The binder covers a patch of methylmalonyl-CoA mutase from Actinomycetes made of an exposed strand, nearby loops and a helix on either side. It is a 67-residue minibinder with three strands and a helix of its own. All structures here are computer models, and the outcomes are predictions drawn from them rather than measurements.

Target sequence: MTRVRPRVLLVELTETPEAARLSRLLRDAGVEVIHAGVLAGAEPILRTAEQEDPDALGVFGGAAPAGLADGLGDVHLFVVGPGNTDDPENPAEPLEALAERLAGGRSHTARIPSDRAR

Starting binder: MRRRRIRVIIELIRRGNYYFFRGEIEEDDDGYYYYVVFPKPKSKRGLLINLILAIIEIIRFIRRQRQ

Folding the sequences together gives this model.
Amino acid sequence: MTRVRPRVLLVELTETPEAARLSRLLRDAGVEVIHAGVLAGAEPILRTAEQEDPDALGVFGGAAPAGLADGLGDVHLFVVGPGNTDDPENPAEPLEALAERLAGGRSHTARIPSDRAR
Amino acid sequence: MRRRRIRVIIELIRRGNYYFFRGEIEEDDDGYYYYVVFPKPKSKRGLLINLILAIIEIIRFIRRQRQ
Repeated sequence: MTRVRPRVLLVELTETPEAARLSRLLRDAGVEVIHAGVLAGAEPILRTAEQEDPDALGVFGGAAPAGLADGLGDVHLFVVGPGNTDDPENPAEPLEALAERLAGGRSHTARIPSDRAR
Repeated sequence: MRRRRIRVIIELIRRGNYYFFRGEIEEDDDGYYYYVVFPKPKSKRGLLINLILAIIEIIRFIRRQRQ
């Protein structure tokens, strides 16, 4: 049996509205979402990732803990928040576009960020 | 018609030096998981407190999702 839905693990180092919003966007796009709260340091995060085997892991509310990137292997690590973007306040990709990119880990047809495609 | 019910199932998973309370939240025929992770508790009372805290965190997250 082959899993086709992308799986994304979202880690809130502190409570952030961005994590909840991205979660909703991902689920609406057909992504399996795993949240992790009350985590301190890379080890509990890595153990959670071992349990859930995500395709990508997002860190919210701070910089990725030391050792996390090295321990993830093939899991795509991304960081959301002040440490992830430059000024002025998200000159980078909005959460909607990020959700589409994460949802389309297989193809571009599910990741059209704007316009008339769905 | 669409149902507005939310089902939550919580499972305790013990791995390494951590206890994971894995919430499976099902909402409108879709769902997600929410993990609350604590260091291994020193007592059964500590475990119960962590369970209560995990339930509270899951409920708070569900409310954030619905806004």

Each design mutates the binder and is compared with the parent sequence, the best one so far.

Design 1 is E27Q/Y33F. The binder's Glu27 grazes target Arg27, while its Tyr33, on the third strand, pairs backbones with target Val33 and His35 and rests against Ile34. What follows from removing a charge and a hydroxyl?

Result: Predicted affinity falls sharply, and the binder cannot be placed with confidence. Phenylalanine can make the same backbone hydrogen bonds, so the old contacts offer no clear explanation.

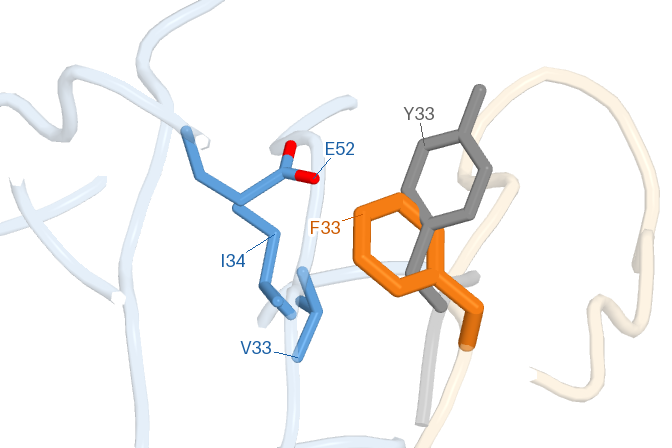
Y33F overlaid on the parent's pose near target Val33, Ile34 and Glu52, with the old side chain gray, the new one orange and target residues blue. The close-ups each come from a single predicted structure, whose polar contacts are dashed; the description keeps to bonds found in a majority of the models.

Design 2 is F38V/Q65R. Phe38 has no lasting target contact; Gln65, on the binder's helix, hydrogen-bonds to target Arg27 and the Ala20 backbone. How does this pair fare?

Result: The modelled interaction gets weaker, with no reliable pose. Arginine may be repelled by target Arg27, though shrinking Phe38 could also matter.

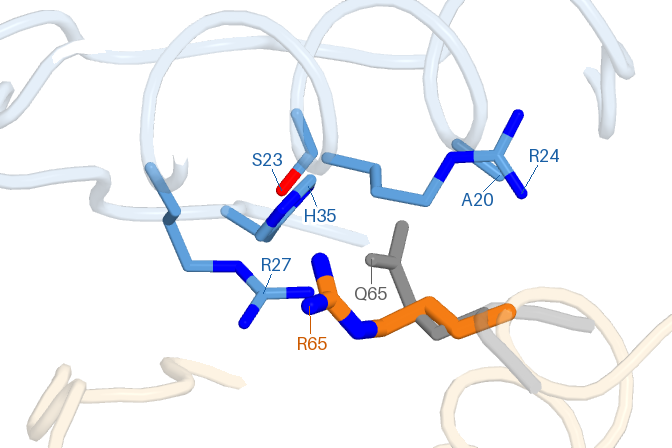
Q65R overlaid on the parent's pose near target Ala20, Arg24 and Arg27.

Design 3 is R22Q/V37T. Arg22, on the binder's second strand, forms a salt bridge with target Glu52, and Val37, on the third, lies against target Leu39. What do neutral, polar replacements do?

Result: Predicted affinity falls and the placement becomes uncertain. Glutamine cannot form a salt bridge, and threonine brings a hydroxyl to a greasy contact, so either could be responsible.

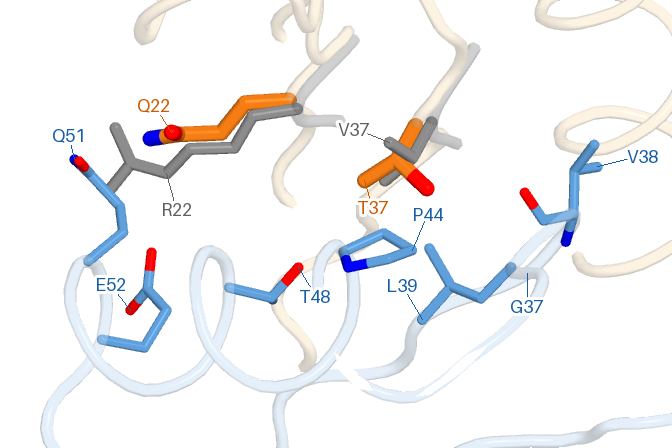
R22Q and V37T overlaid on the parent's pose near target Leu39, Thr48 and Glu52.

Design 4 is E26D/Y35V. Glu26 makes no steady contact. The binder's Tyr35 pairs backbones with target His35 and Gly37, touches Ile34, Ala36, Thr48 and Gln51, and hydrogen-bonds to Glu52. What happens with shorter side chains?

Result: The modelled interaction gets much stronger, and this becomes the parent sequence. Val35 keeps the backbone pairing and touches Glu52, while Asp26 stays out of contact. The binder's Tyr18 gains target Arg47 and its Phe20 gains Gln51, although its helix loses some contact with Ala20. Valine favors strands, and its smaller size may let the sheet settle against the target.

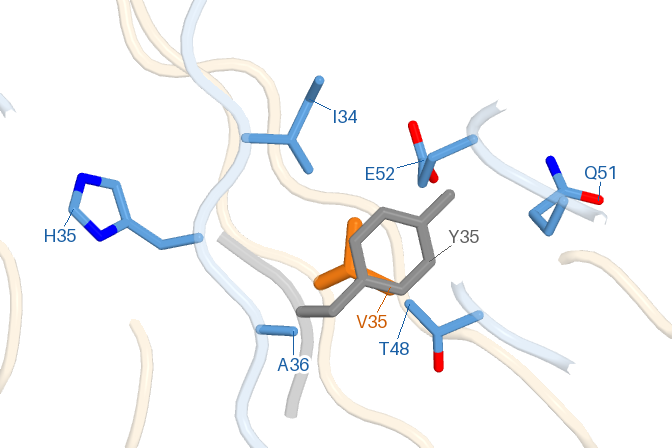
Y35V beside target Ile34, His35, Thr48, Gln51 and Glu52.

Design 5 is V35Y/E57K. Val35 pairs with the target strand and touches Glu52; Glu57, on the binder's helix, has no steady partner. What comes of restoring the ring while reversing a charge?

Result: Predicted affinity falls, so Val35 stays. Tyr35 recovers most of its old contacts and Lys57 makes none, but the new contacts of Tyr18 and Phe20 vanish. This supports the idea that bulk at 35 hinders its neighbors, though the lysine may contribute.

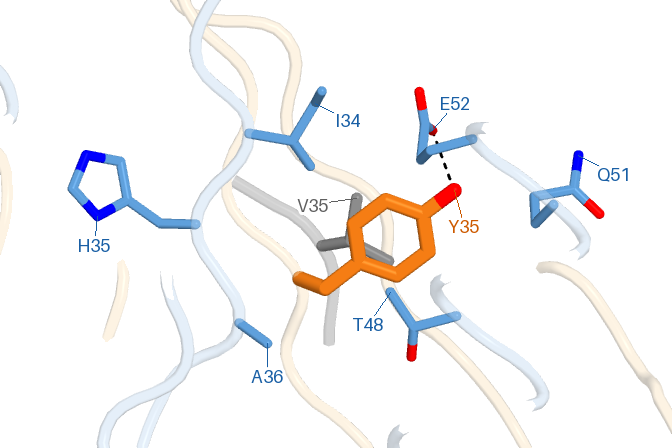
V35Y beside target Ile34, Thr48, Gln51 and Glu52.

Design 6 is Y18K/Y32L. The binder's Tyr18 lies on target Glu43, Pro44 and Arg47, and its Tyr32, on the third strand, lies against target Arg27 and His35. Can non-aromatic side chains do these jobs?

Result: A large drop in predicted affinity follows, with no trustworthy pose. Flat rings suit arginine, histidine and proline surfaces, and losing one or both probably costs that fit.

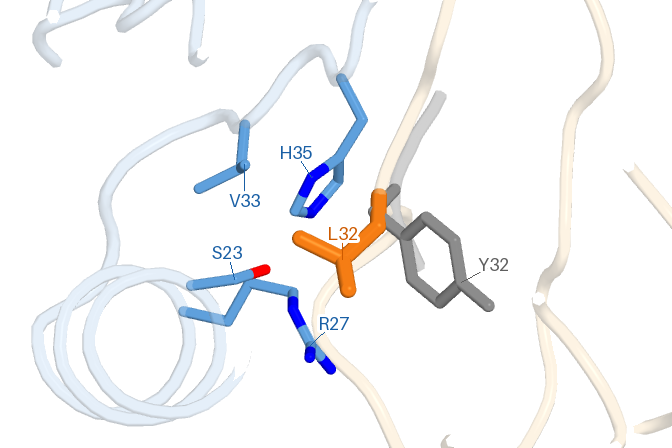
Y32L overlaid on the parent's pose near target Arg27, Val33 and His35.

Design 7 is F21L/V37P. The binder's Phe21 has no steady target contact, and its Val37 now only brushes target Leu39, Pro44 and Thr48. How does the interface respond?

Result: The modelled interaction gets stronger, making this the new parent sequence. Pro37 packs against Leu39, while Leu21 remains out of contact. The binder's Asp30 gains a salt bridge with target Arg24, and its Tyr34 a hydrogen bond to the Gly37 backbone. Proline may fix the strand's shape beside Leu39, but its effect cannot be separated from that of F21L.

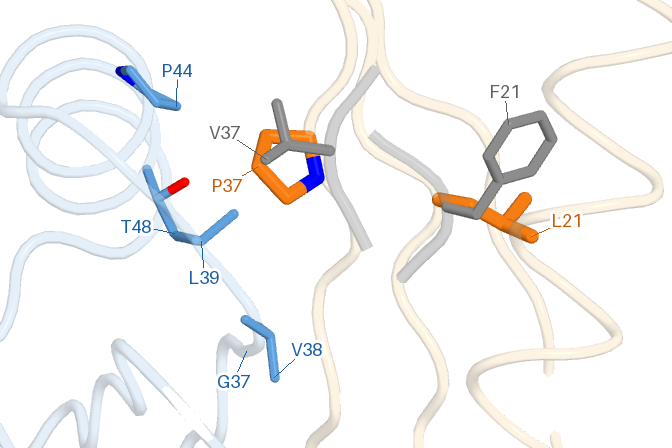
V37P and F21L, with target Gly37, Leu39, Pro44 and Thr48.

Design 8 is Y32H/I58T. Tyr32 contacts target Arg27 and His35; Ile58, in the binder's helix, has no steady target contact. What do two more polar residues bring?

Result: Predicted affinity falls steeply. His32 hydrogen-bonds to Arg27 but leaves His35, and the bonds just gained by Asp30 and Tyr34 disappear. The smaller ring may fill the site poorly, and threonine could also loosen the helix.

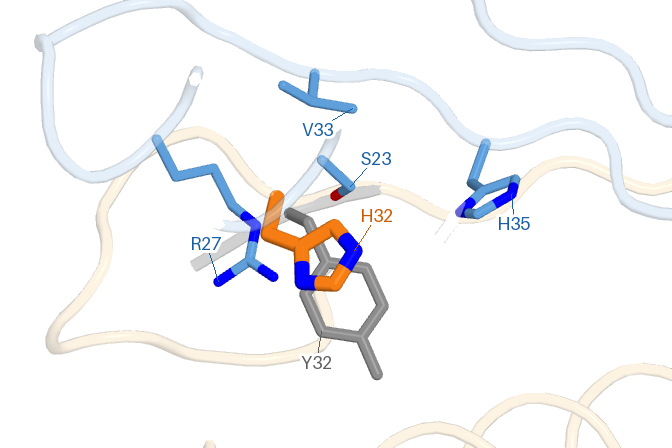
Y32H beside target Arg27, Val33 and His35.

Design 9 is Y32H/Y34H. The binder's Tyr32 and Tyr34 both touch target His35, with the first also on Arg27 and the second bonded to the Gly37 backbone. How do two histidines compare?

Result: The modelled interaction is far weaker. His32 touches Arg27 and Val33, while His34 keeps His35 but lacks the Gly37 bond. The binder's Tyr33 picks up target Arg7 and Glu52, apparently too little to offset the shorter rings.

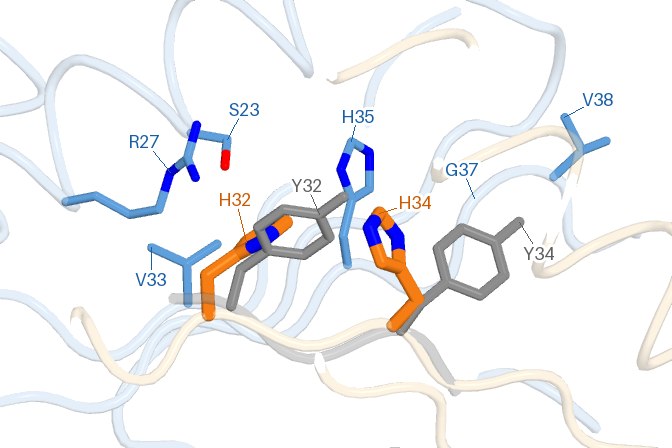
Y32H and Y34H beside target Arg27, His35 and Gly37.

Design 10 is I9R/Y32H. Ile9, on the binder's first strand, makes no steady target contact, whereas Tyr32 spans target Arg27 and His35. Which way does the prediction move?

Result: Predicted affinity falls a long way. His32 keeps only Arg27, Arg9 finds no partner, and the salt bridges from binder Asp30 to target Arg24 and binder Arg64 to target Glu15 are lost. Both a poorer fit at 32 and a disturbed fold are plausible.

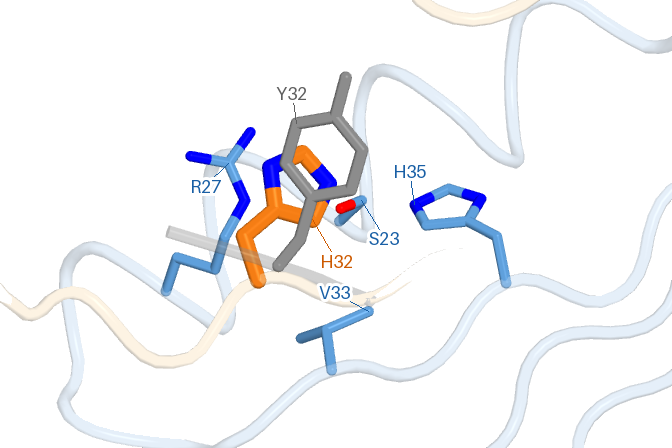
Y32H with target Ser23, Arg27 and His35.

Design 11 is I9R/P37V. The binder's Ile9 is not part of the interface, and its Pro37 rests on target Leu39. What happens when valine returns alongside the arginine?

Result: The modelled interaction weakens greatly, and no dependable pose emerges. Valine was tolerated at 37 earlier, so a charge at the hydrophobic position 9 probably adds to any cost of losing proline.

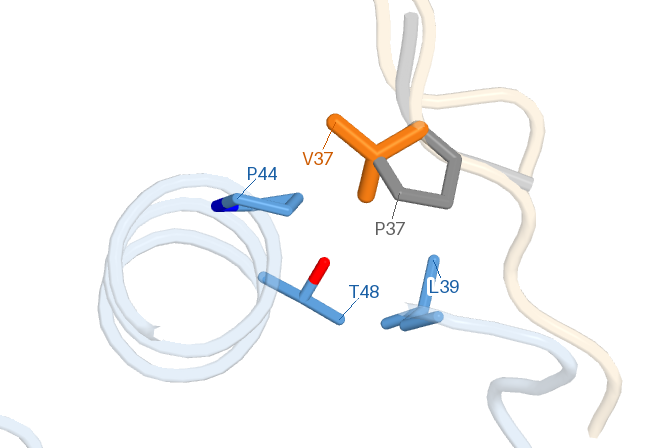
P37V overlaid on the parent's pose near target Leu39, Pro44 and Thr48.

Design 12 is Y32H/I56R. Tyr32 sits against target Arg27 and His35, while Ile56, in the binder's helix, has no regular target contact. What is the effect?

Result: Predicted affinity is much lower. His32 touches Arg27 and hydrogen-bonds to His35, and Arg56 adds no contact. Asp30 loses target Arg24, and the binder's Glu57 loses a hydrogen bond to the target's Val38 backbone. A polar bond at 32 may be a poor substitute for broad packing.

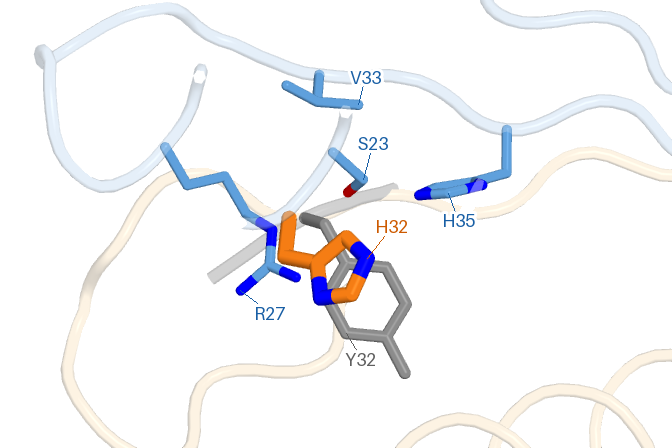
Y32H next to target Arg27, Val33 and His35.

Design 13 is D29G/Y32H. Asp29 lies in a binder loop with no steady target contact, just before Tyr32 and its contacts with target Arg27 and His35. How does histidine fare beside a more flexible loop?

Result: The modelled interaction gets much weaker. His32 holds only Arg27, and Asp30, Tyr34 and Glu57 each lose a polar link to the target. Any freedom supplied by glycine appears not to compensate.

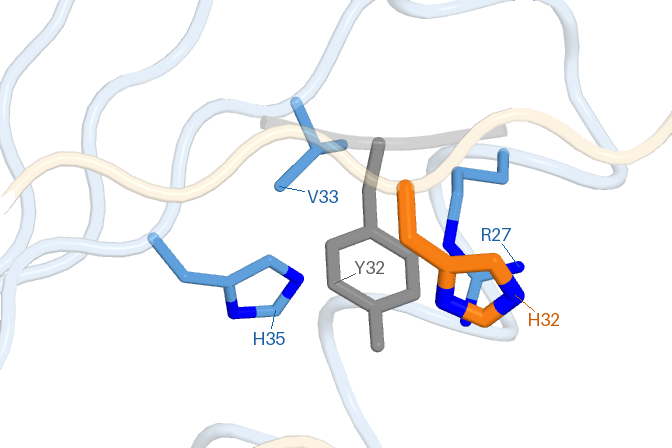
Y32H among target Arg27, Val33 and His35.

Design 14 is Y32H/P41A. Pro41 is another binder loop residue without a steady target contact, and Tyr32 again starts on target Arg27 and His35. What does this combination give?

Result: Predicted affinity falls heavily, even though His32 touches both partners and hydrogen-bonds to His35. Tyr34 loses its bond to target Gly37, but the contacts hardly explain so large a drop. Y32H is never tested alone, yet similar losses with such varied companions point to tyrosine's larger ring as important.

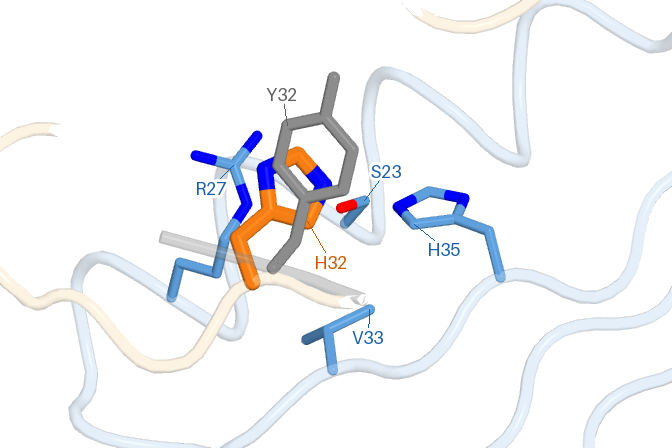
Y32H near target Ser23, Arg27 and His35.

Design 15 is Y33W/P37A. The binder's Tyr33 pairs with the target strand and covers Glu32 and Ile34; its Pro37 meets target Leu39. What comes of enlarging one and trimming the other?

Result: The modelled interaction is far weaker and the pose unresolved. Tryptophan might crowd the paired strands, while alanine offers Leu39 less surface.

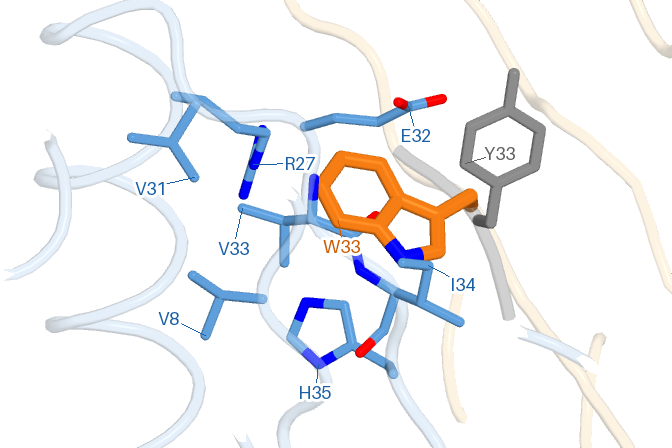
Y33W overlaid on the parent's pose near target Glu32, Val33, Ile34 and His35.

Design 16 is Y32R/Y33R. The binder's Tyr32 faces target Arg27 and His35, and its Tyr33 faces target Glu32 and Ile34. How are two positive charges received?

Result: Predicted affinity plunges. Arg33 forms a salt bridge with Glu32 but approaches target Arg7 and loses backbone pairing with Val33. Arg32 lies against target Arg27 and leaves His35. Like charges and reduced pairing probably outweigh the new bridge.

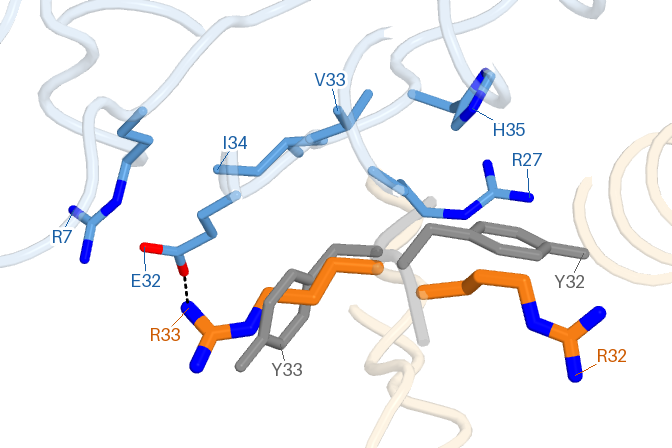
Y32R and Y33R beside target Arg7, Arg27, Glu32 and Ile34.

Design 17 is Y33L/R64N. Tyr33 covers target Glu32 and Ile34, and Arg64, on the binder's helix, forms salt bridges with target Glu12 and Glu15. What do leucine and asparagine do here?

Result: The modelled interaction gets much weaker, with no convincing placement. Asparagine cannot replace those bridges, and leucine lacks tyrosine's flat, polar-tipped ring; either loss may matter.

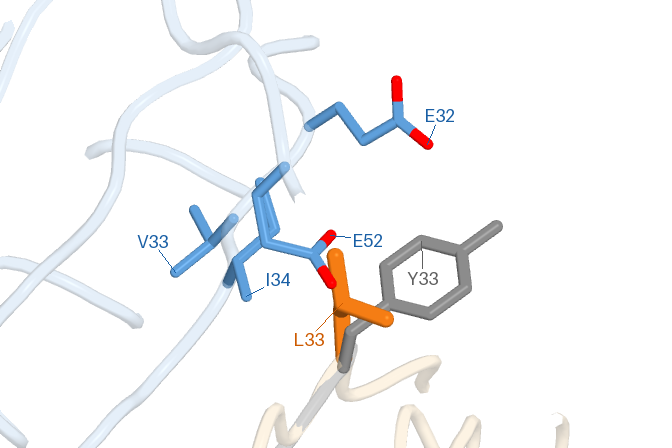
Y33L overlaid on the parent's pose near target Glu32, Ile34 and Glu52.

The best overall is design 7, which carries F21L/E26D/Y35V/V37P. Its interface is modelled with confidence, and its predicted affinity is far above that of the start.

Final binder: MRRRRIRVIIELIRRGNYYFLRGEIDEDDDGYYYVVPFPKPKSKRGLLINLILAIIEIIRFIRRQRQ

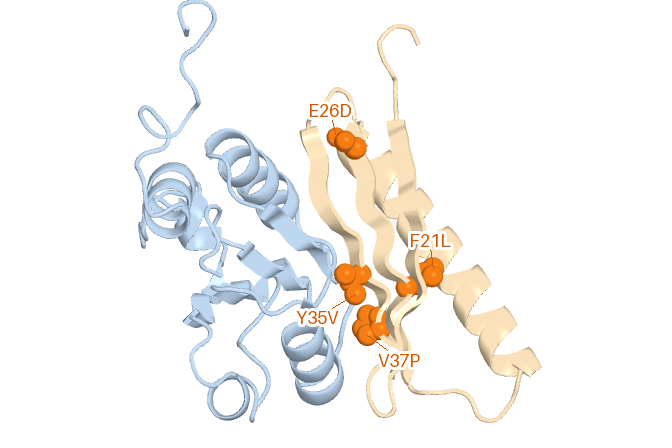
The final complex, with the target pale blue, the binder pale orange and side chains that differ from the start as orange spheres.

The predictions favor a binder whose third strand pairs with the target's Val33 and His35 backbone. Along that strand they favor tyrosine at 32 against Arg27 and His35, at 33 over Glu32 and Ile34, and at 34 reaching Gly37. Further on, they prefer a compact valine at 35 and a proline at 37 against Leu39.

Around this core, the best model sets the binder's aromatic Tyr18 and Phe20 on the target helix around Arg47. It also matches charges: binder Asp30 with target Arg24 and Arg27, Arg22 with Glu52, and Arg64 with Glu12 and Glu15.

The predictions argue against replacing the tyrosines at 32 to 34, especially with histidine at 32, and against bulk at 35, positive charge near target Arg27, or polar replacements for the binder's isoleucines at 9, 56 and 58. Because every design changes two residues, these preferences remain inferences, best supported at positions 32 and 35.